# Mutating a minibinder against a Brucella DUF6197 family protein

The target is a DUF6197 family protein from Brucella, possibly a single domain of it.

Target sequence: MKLAPIECPAAALPVIVVLPPETPVSTVLRAARDLISVPERWTKWGYGFKEKPVNEEDAGEMASSKLTEATCFCSLGAIGAILGAERGFTEHSRAELMLEPAWTDATGEVASFNDHPMTTHADVLRMFNRAIRHAEAWEALALTH

Starting binder: MKEELKKLLDAREVDFLESDGHLDVVAMLKESVSKEEAEKKGKELAEALKNGRYALKDIYLFPDPDTKKIVSIIVAFKEKN

Folding the sequences together gives this model.
């Protein structure tokens, strides 16, 4: 289900529907993945920026923005934006917890994986897809009690 | 093939997620299991899917955040050049 708004640059503000706190984790993760599904909406070195930085130095000079004003997000910023966080992600959210075991490196945090020089946009989307399946499995088991 | 894997692993569902030469095979378990049992199931899944096209990269065990028992397993492969 990939919508195709892709020809436009990501400079325009995305339309974000903030999800209620009781929203299933798999739905939160899908919304976050969809928000950053095009490369122009995904970034490194900060939760969100008004314009996508071209490298780490640019990101430092630009300084991260309020998520409501951002055009691009890192993986945690995307979750934060979907959950209505102003500037960062909600630490230890269920969505973040599901994301942690879905990345391929041995130790560290999701932010470190997202920002690693070798990490690609496709790598991040794969991490989200793994986490979504995990959340769905967890949710299915909860329904059966 | 999918149904055979579901029986092998006692899984509710087995999905194949392919992207950019990567293949993730996801087993969503019928019941949560110990880490030891999940590791065994992951190795069984990896062995059942062994072939010349894909190299095994990793096995991911996904815990229930509350109980820490494993609810799903992903075996990750990457296409050989």
């Amino acid at each position: 289900m990939k919508l195709a708004p892709i020809e436009c640059p990501a400079a325009a503000l995305p339309v974000i529907v903030v999800l209620p706190p009781e929203t299933p984790v798999s739905t939160v993760l899908r919304a976050a993945r969809d928000l950053i599904s095009v490369p122009e909406r995904w970034t490194k070195w900060g939760y969100g920026f008004k314009e996508k930085p071209v490298n780490e130095e640019d990101a430092g000079e630009m300084a991260s923005s309020k998520l409501t004003e951002a055009t691009c997000f890192c993986s945690l910023g995307a979750i934060g934006a979907i959950l209505g966080a102003e500037r960062g992600f909600t630490e230890h959210s269920r969505a973040e917890l599901m994301l942690e075991p879905a990345w391929t490196d041995a130790t560290g945090e999701v932010a470190s994986f997202n920002d690693h020089p070798m990490t690609t946009h496709a790598d991040v989307l794969r991490m989200f897809n793994r986490a979504i399946r995990h959340a769905e499995a967890w949710e299915a088991l909860a329904l059966t009690h | 093939m999918k149904e055979e894997l579901k029986k092998l692993l006692d899984a509710r569902e087995v999905d194949f997620l392919e992207s950019d030469g990567h293949l993730d095979v996801v087993a969503m378990l019928k019941e949560s299991v110990s880490k030891e049992e999940a590791e065994k199931k992951g190795k069984e899944l990896a062995e059942a899917l062994k072939n010349g096209r894909y190299a095994l990269k990793d096995i991911y065990l996904f815990p229930d955040p509350d109980t820490k028992k494993i609810v799903s397993i992903i075996v990750a492969f990457k296409e050989k050049n």

All structures and binding effects here come from computation, and none from measurement.

## R to F at position 12, L to D at position 17

Given these mutations, the model expects improved binding. On the binder's first strand, L17 only grazes target N129 and R133, whereas D17 forms a salt bridge with that arginine. In the preceding loop, F12 rests against target A140, as R12 did. The new charge pair is the likelier source of the gain, and this mutant becomes the baseline.

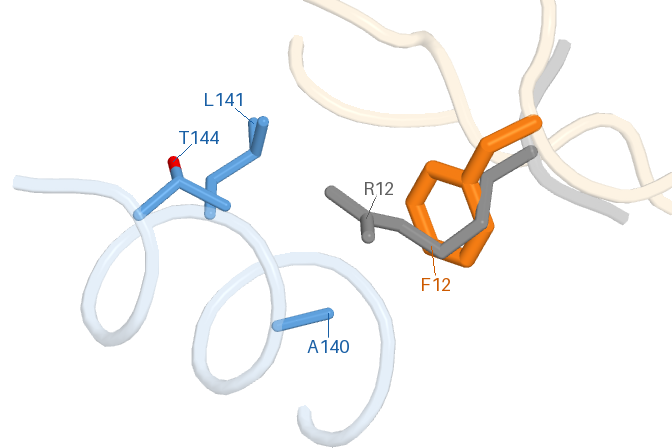
R to F at position 12 near target A140, L141 and T144, with the old side chain gray, the new one orange and target residues blue. Throughout, dashed lines are the polar contacts of just the one model drawn; the text follows the consensus of the predictions, so the two can differ.

## M to F at position 28, K to Y at position 30, L to G at position 61

If the binder takes on these mutations, its engagement will likely be severely impaired. On strand 2, F28 keeps the methionine's contact with target A137, but loop residue Y30 loses a light touch on target L141. On strand 3, G61 makes a backbone hydrogen bond with target A102. The binder shifts, giving up contacts between its V26 and target R133 and its Y60 and target W103, which the new contacts apparently cannot repay.

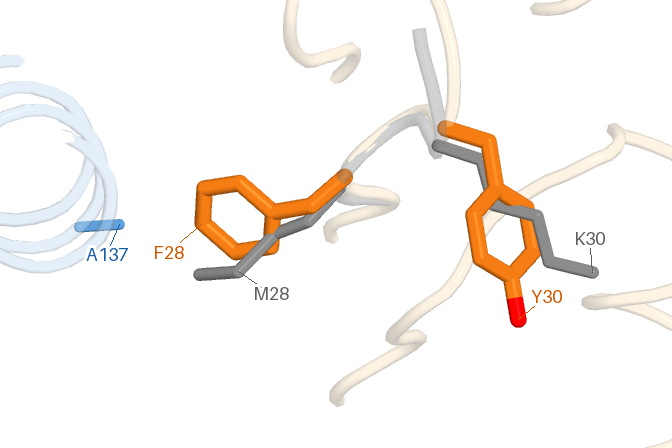
M to F at position 28 and K to Y at position 30, with target A137 and the old binder laid onto the new pose.

## D to L at position 17, K to F at position 30, F to V at position 62

When introduced, these mutations sharply impair predicted binding, leaving no reliable placement. L17 cannot form the salt bridge to target R133, and F30 alters a peripheral loop position. On strand 3, F62 lay against target P101, A102 and H134, and valine is probably too short to replace it.

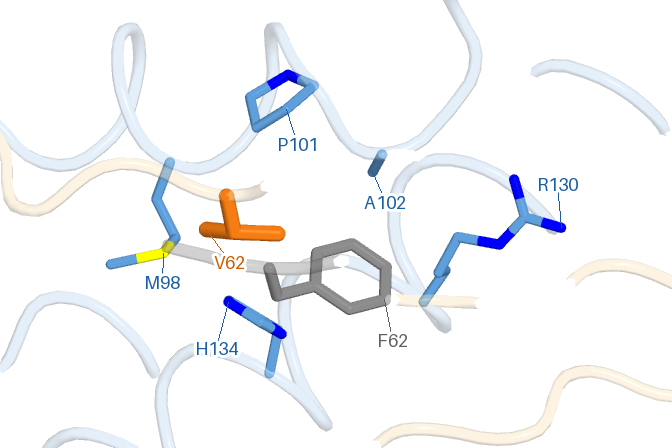
F to V at position 62, with target M98, P101, A102, R130 and H134.

## E to K at position 13, S to D at position 19, Y to M at position 60

This mutant earns a flag for a predicted affinity gain. On strand 1, D19 adds a salt bridge to target R126 where serine made no lasting contact. On strand 3, M60 loses the tyrosine's hydrogen bond to target R130 but still fits against it and target A102, W103 and T104. K13, replacing an unengaged glutamate, sits near the like charge of target R133. The salt bridge plausibly outweighs these costs, and all three mutations enter the baseline.

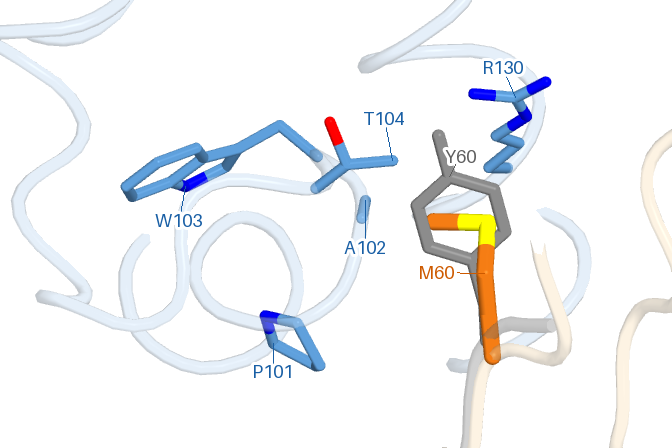
Y to M at position 60, with target P101, A102, W103, T104 and R130.

## P to D at position 65, V to F at position 71, I to Q at position 74

With these in place, predicted binding is far weaker than for the baseline, and the pose is uncertain. Loop residue P65 lay against target M98 and W138. On strand 4, V71 met target W138 and L141, and I74 met target R130. Phenylalanine may crowd its site, and glutamine may be too polar, but their effects cannot be separated.

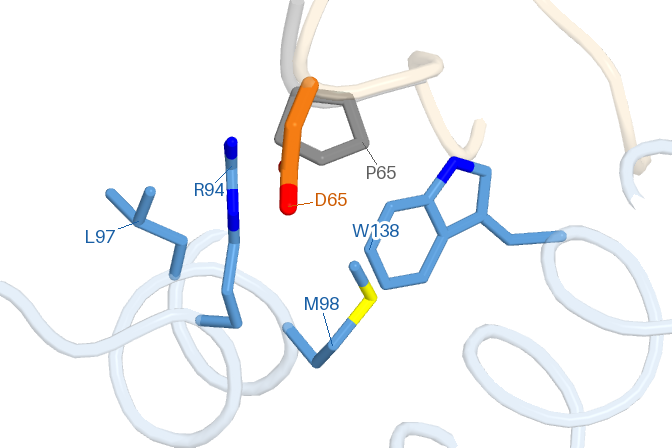
P to D at position 65 in the earlier design's pose, with target R94, L97, M98 and W138.

## D to Q at position 15, K to G at position 68

These mutations make little difference to predicted binding. On strand 1, Q15 loses the aspartate's salt bridge but stays against target R133. Position 68, on strand 4, makes no lasting contact either way. The bridge seems dispensable, perhaps because binder D17 pairs with the same arginine. The baseline stands.

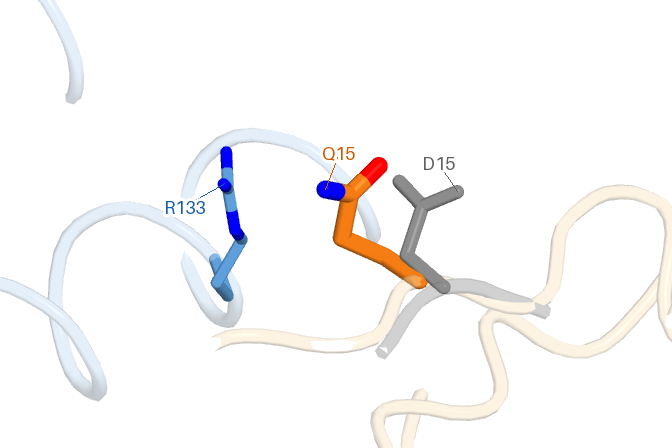
D to Q at position 15, with target R133.

## M to N at position 28, F to M at position 62, P to R at position 63

Given this set, the model expects greatly diminished binding. N28 only brushes target A137 and loses the methionine's contact with target R133, while M62 loses target A102. On strand 3, P63 lay against target P101 and made a backbone hydrogen bond to target H134. R63 trades both for a salt bridge to target E100 and contact with target A102. The binder shifts, suggesting that the original fit matters more than the added charge pair.

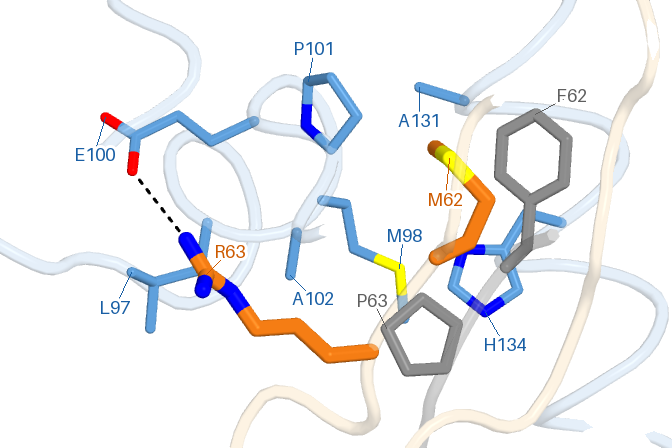
F to M at position 62 and P to R at position 63, with target residues including E100, P101, A102 and H134.

## H to M at position 22, D to Y at position 24, E to M at position 31

If the binder takes these on, its engagement will likely be badly impaired, and no dependable pose emerges. On strand 2, H22 lay against target R126 and D24 formed a salt bridge with target R130. Loop residue E31 only skimmed target L141. Replacing the acid at 24 with a bulky neutral ring is the most obvious suspect.

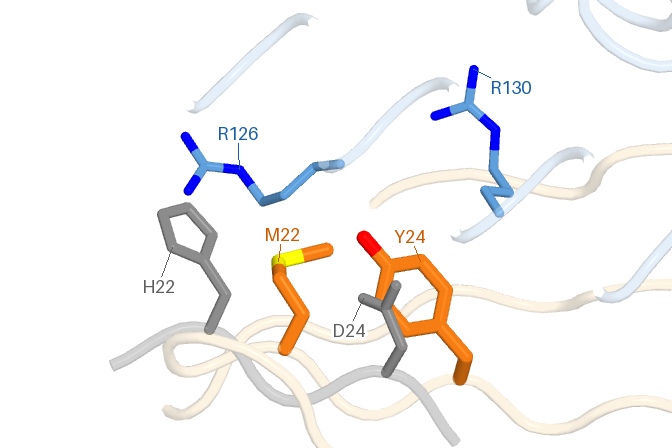
D to Y at position 24 and H to M at position 22, with target R126 and R130.

## H to D at position 22, M to D at position 60, P to Y at position 65

Introducing these greatly impairs predicted binding and leaves the pose unresolved. D22 might have paired with target R126, but D60 puts a short, charged group where methionine covered target A102, W103, T104 and R130. Y65 adds bulk where proline met target M98 and W138. Either could spoil the fit.

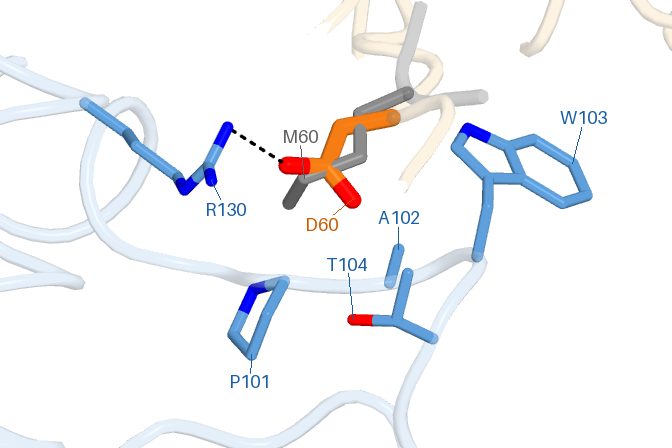
M to D at position 60, with target P101, A102, W103, T104 and R130.

## L to P at position 29, P to V at position 63, D to E at position 66

The flag here is for a large predicted affinity loss, with no trustworthy pose. Loop residue L29 scarcely reached target L141, but proline could distort the backbone there. V63 removes the ring that met target P101, and E66 lengthens the loop acid that paired with target R94. Any of these could contribute.

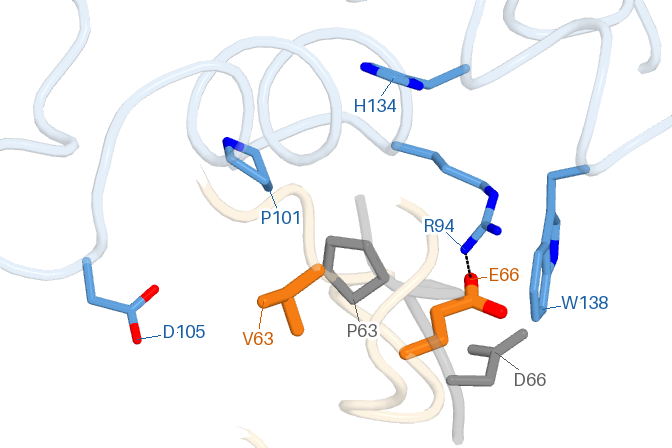
P to V at position 63 and D to E at position 66, with target R94, P101, D105, H134 and W138.

## L to F at position 61, P to R at position 63

With this pair, predicted binding is much weaker than for the baseline. F61 gains a backbone hydrogen bond to target A102, where leucine only grazed target P101. R63 also meets target A102 but loses the proline's contacts with target P101 and H134. Binder M60 and F62 both lose target A102, so strand 3 appears less well seated.

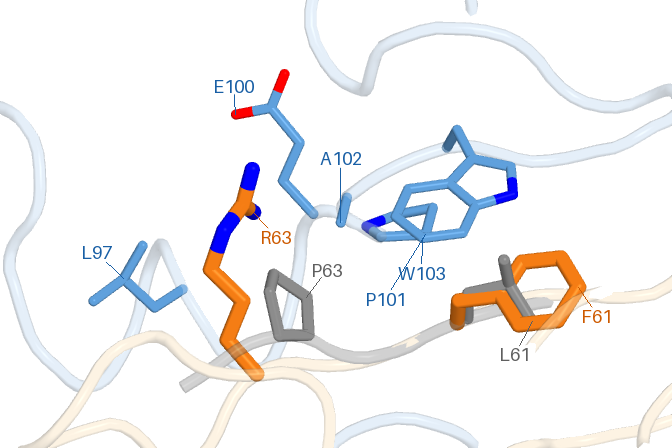
P to R at position 63 and L to F at position 61, with the old binder laid onto the new pose by target L97, E100, P101, A102 and W103.

## K to S at position 30, P to D at position 65, V to I at position 71

These leave predicted binding about the same. S30 remains peripheral. D65 swaps target M98 and W138 for a salt bridge to target R94 and contact with target L97. I71 keeps target W138 and L141 and also reaches target H134 and A137. Aspartate at 65 can evidently be accommodated, at least beside this isoleucine, but the baseline is unchanged.

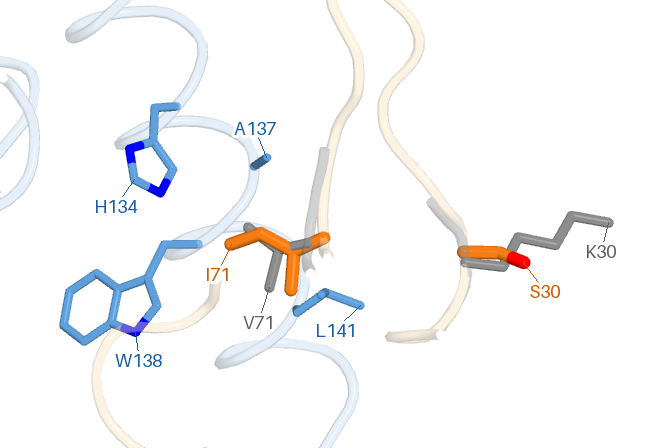
V to I at position 71 and K to S at position 30, with target H134, A137, W138 and L141.

## D to Q at position 15, D to F at position 17, M to Q at position 60

Given these, the model expects much diminished binding. Q15 lets go of target R133, and F17 lies against it without a salt bridge. Q60 only skims the patch around target W103 that methionine covered. Since Q15 was tolerated before, removing both acids or making position 60 more polar probably explains the loss.

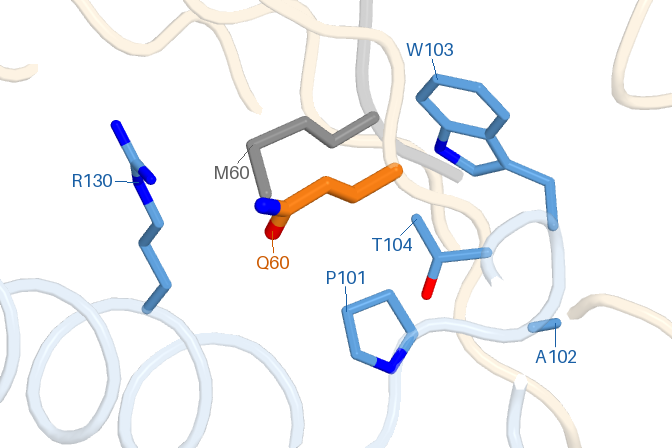
M to Q at position 60, with target P101, A102, W103, T104 and R130.

## K to S at position 13, F to L at position 62, S to K at position 72

If these go in, engagement will likely be severely impaired, with no credible placement. S13 removes a charge near target R133, which should be harmless. However, L62 takes the aromatic ring away from target P101, A102 and H134. On strand 4, K72 puts a long, charged chain where serine sat close to target H134 and A137, possibly without room.

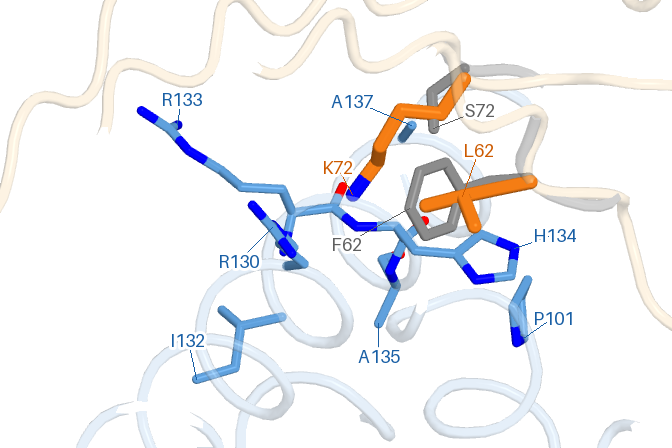
F to L at position 62 and S to K at position 72 in the earlier design's pose, with target residues including P101, H134 and A137.

## D to E at position 17, D to I at position 66

Together these impair predicted binding. E17 preserves the salt bridge to target R133, whereas I66 loses the one to target R94 and finds nothing in its place. That points to the acid at 66 as useful.

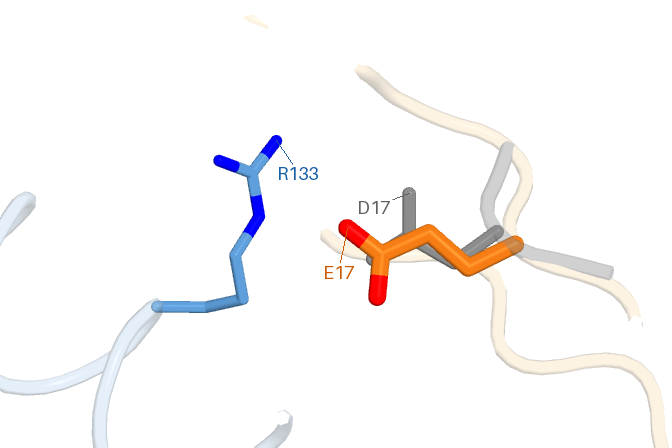
D to E at position 17, with target R133.

## V to Q at position 26, F to V at position 62

This pair is flagged for a large predicted affinity loss, and its pose is unreliable. On strand 2, Q26 replaces a compact nonpolar contact with target R133. V62 again shrinks the side chain facing target P101, A102 and H134. Both valine mutants at 62 fare alike, implicating it without isolating it.

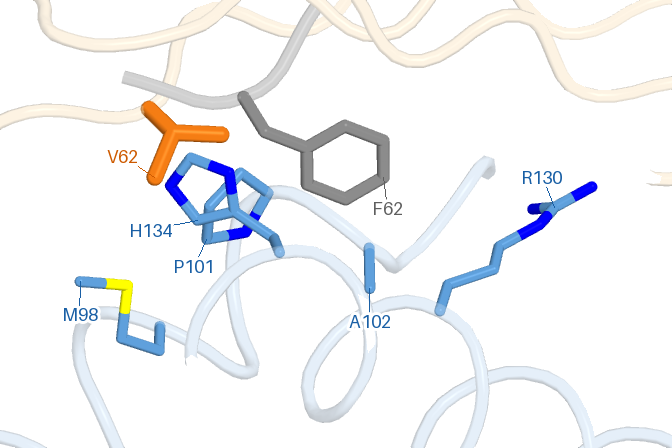
F to V at position 62, with target M98, P101, A102, R130 and H134.

## F to W at position 62, D to I at position 64, P to D at position 65

With these in place, predicted binding is far weaker than for the baseline. W62 keeps the phenylalanine's partners, but binder M60 loses target A102 and binder P63 loses target P101, perhaps displaced by the larger ring. On strand 3, I64 still touches target W138 but cannot make the aspartate's hydrogen bond. D65 gives up the proline's contacts and this time gains none.

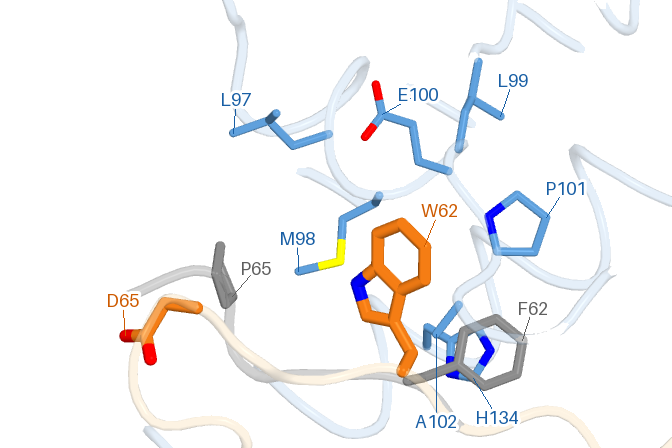
F to W at position 62 and P to D at position 65, with target residues including M98, P101, A102 and H134.

## F to W at position 12, P to E at position 63, D to H at position 66

These make predicted binding weaker. W12 still meets target A140. E63 retains the backbone hydrogen bond to target H134 but loses target P101, and H66 exchanges the salt bridge to target R94 for a glancing contact with target W138. Both losses plausibly count.

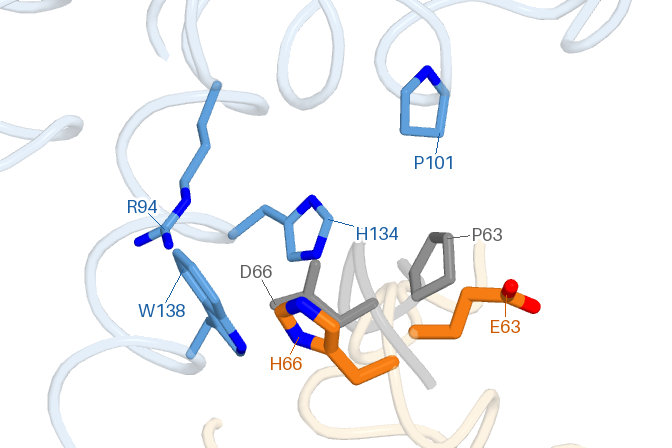
P to E at position 63 and D to H at position 66, with target R94, P101, H134 and W138.

## D to Q at position 15, M to K at position 28, K to F at position 30

Given these mutations, the model expects improved binding. K28 keeps contact with target A137 and, though it leaves target R133, adds a salt bridge to target E136. Q15 hydrogen-bonds to target R133 in place of the aspartate's salt bridge, and F30, like the lysine, only brushes target L141 and H145. Binder F12 loses target A140, while binder K13 no longer sits near target R133. K28 is the likeliest contributor, and all three mutations are kept.

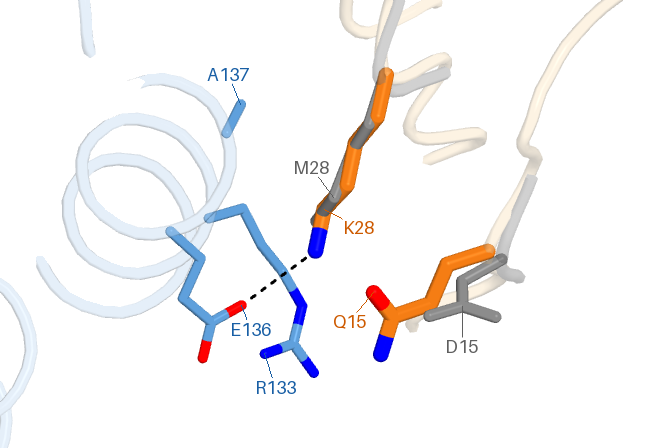
M to K at position 28 and D to Q at position 15, with target R133, E136 and A137.

## What the target wants

That last mutant is the best overall, with a confidently modelled interface and predicted binding far better than the starting binder's.

Final binder: MKEELKKLLDAFKVQFDEDDGHLDVVAKLFESVSKEEAEKKGKELAEALKNGRYALKDIMLFPDPDTKKIVSIIVAFKEKN

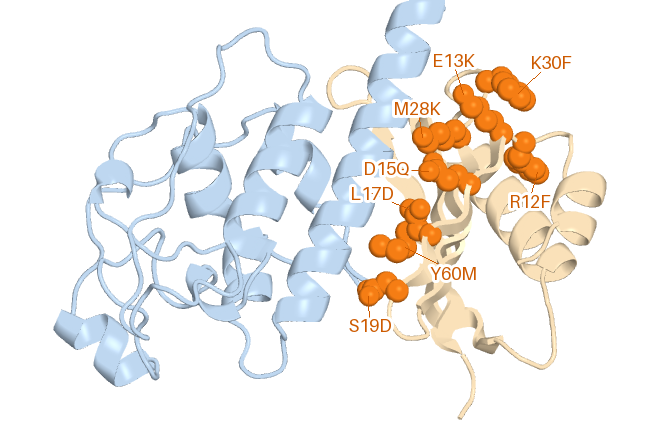
The final complex, with the target pale blue, the binder pale orange and side chains that differ from the start as orange spheres.

The predictions favor matching the target's helical charges: binder acids at 17, 19, 24 and 66 for target R133, R126, R130 and R94, respectively, and lysine at 28 for target E136. Position 15 can be neutral and polar when 17 is acidic. Binder H22, V26 and I74 supply close contact along the arginines.

Against the target loop from P101 to T104, they favor binder M60, F62 and P63, the last two also engaging target H134. Near target W138, they favor binder D64, P65 and valine or isoleucine at 71.

Avoid resizing F62, replacing P63, putting aspartate or glutamine at 60, or removing the acids at 24 and 66. Every such mutant is predicted to bind worse, though each carries other mutations, so these warnings rest on combined changes.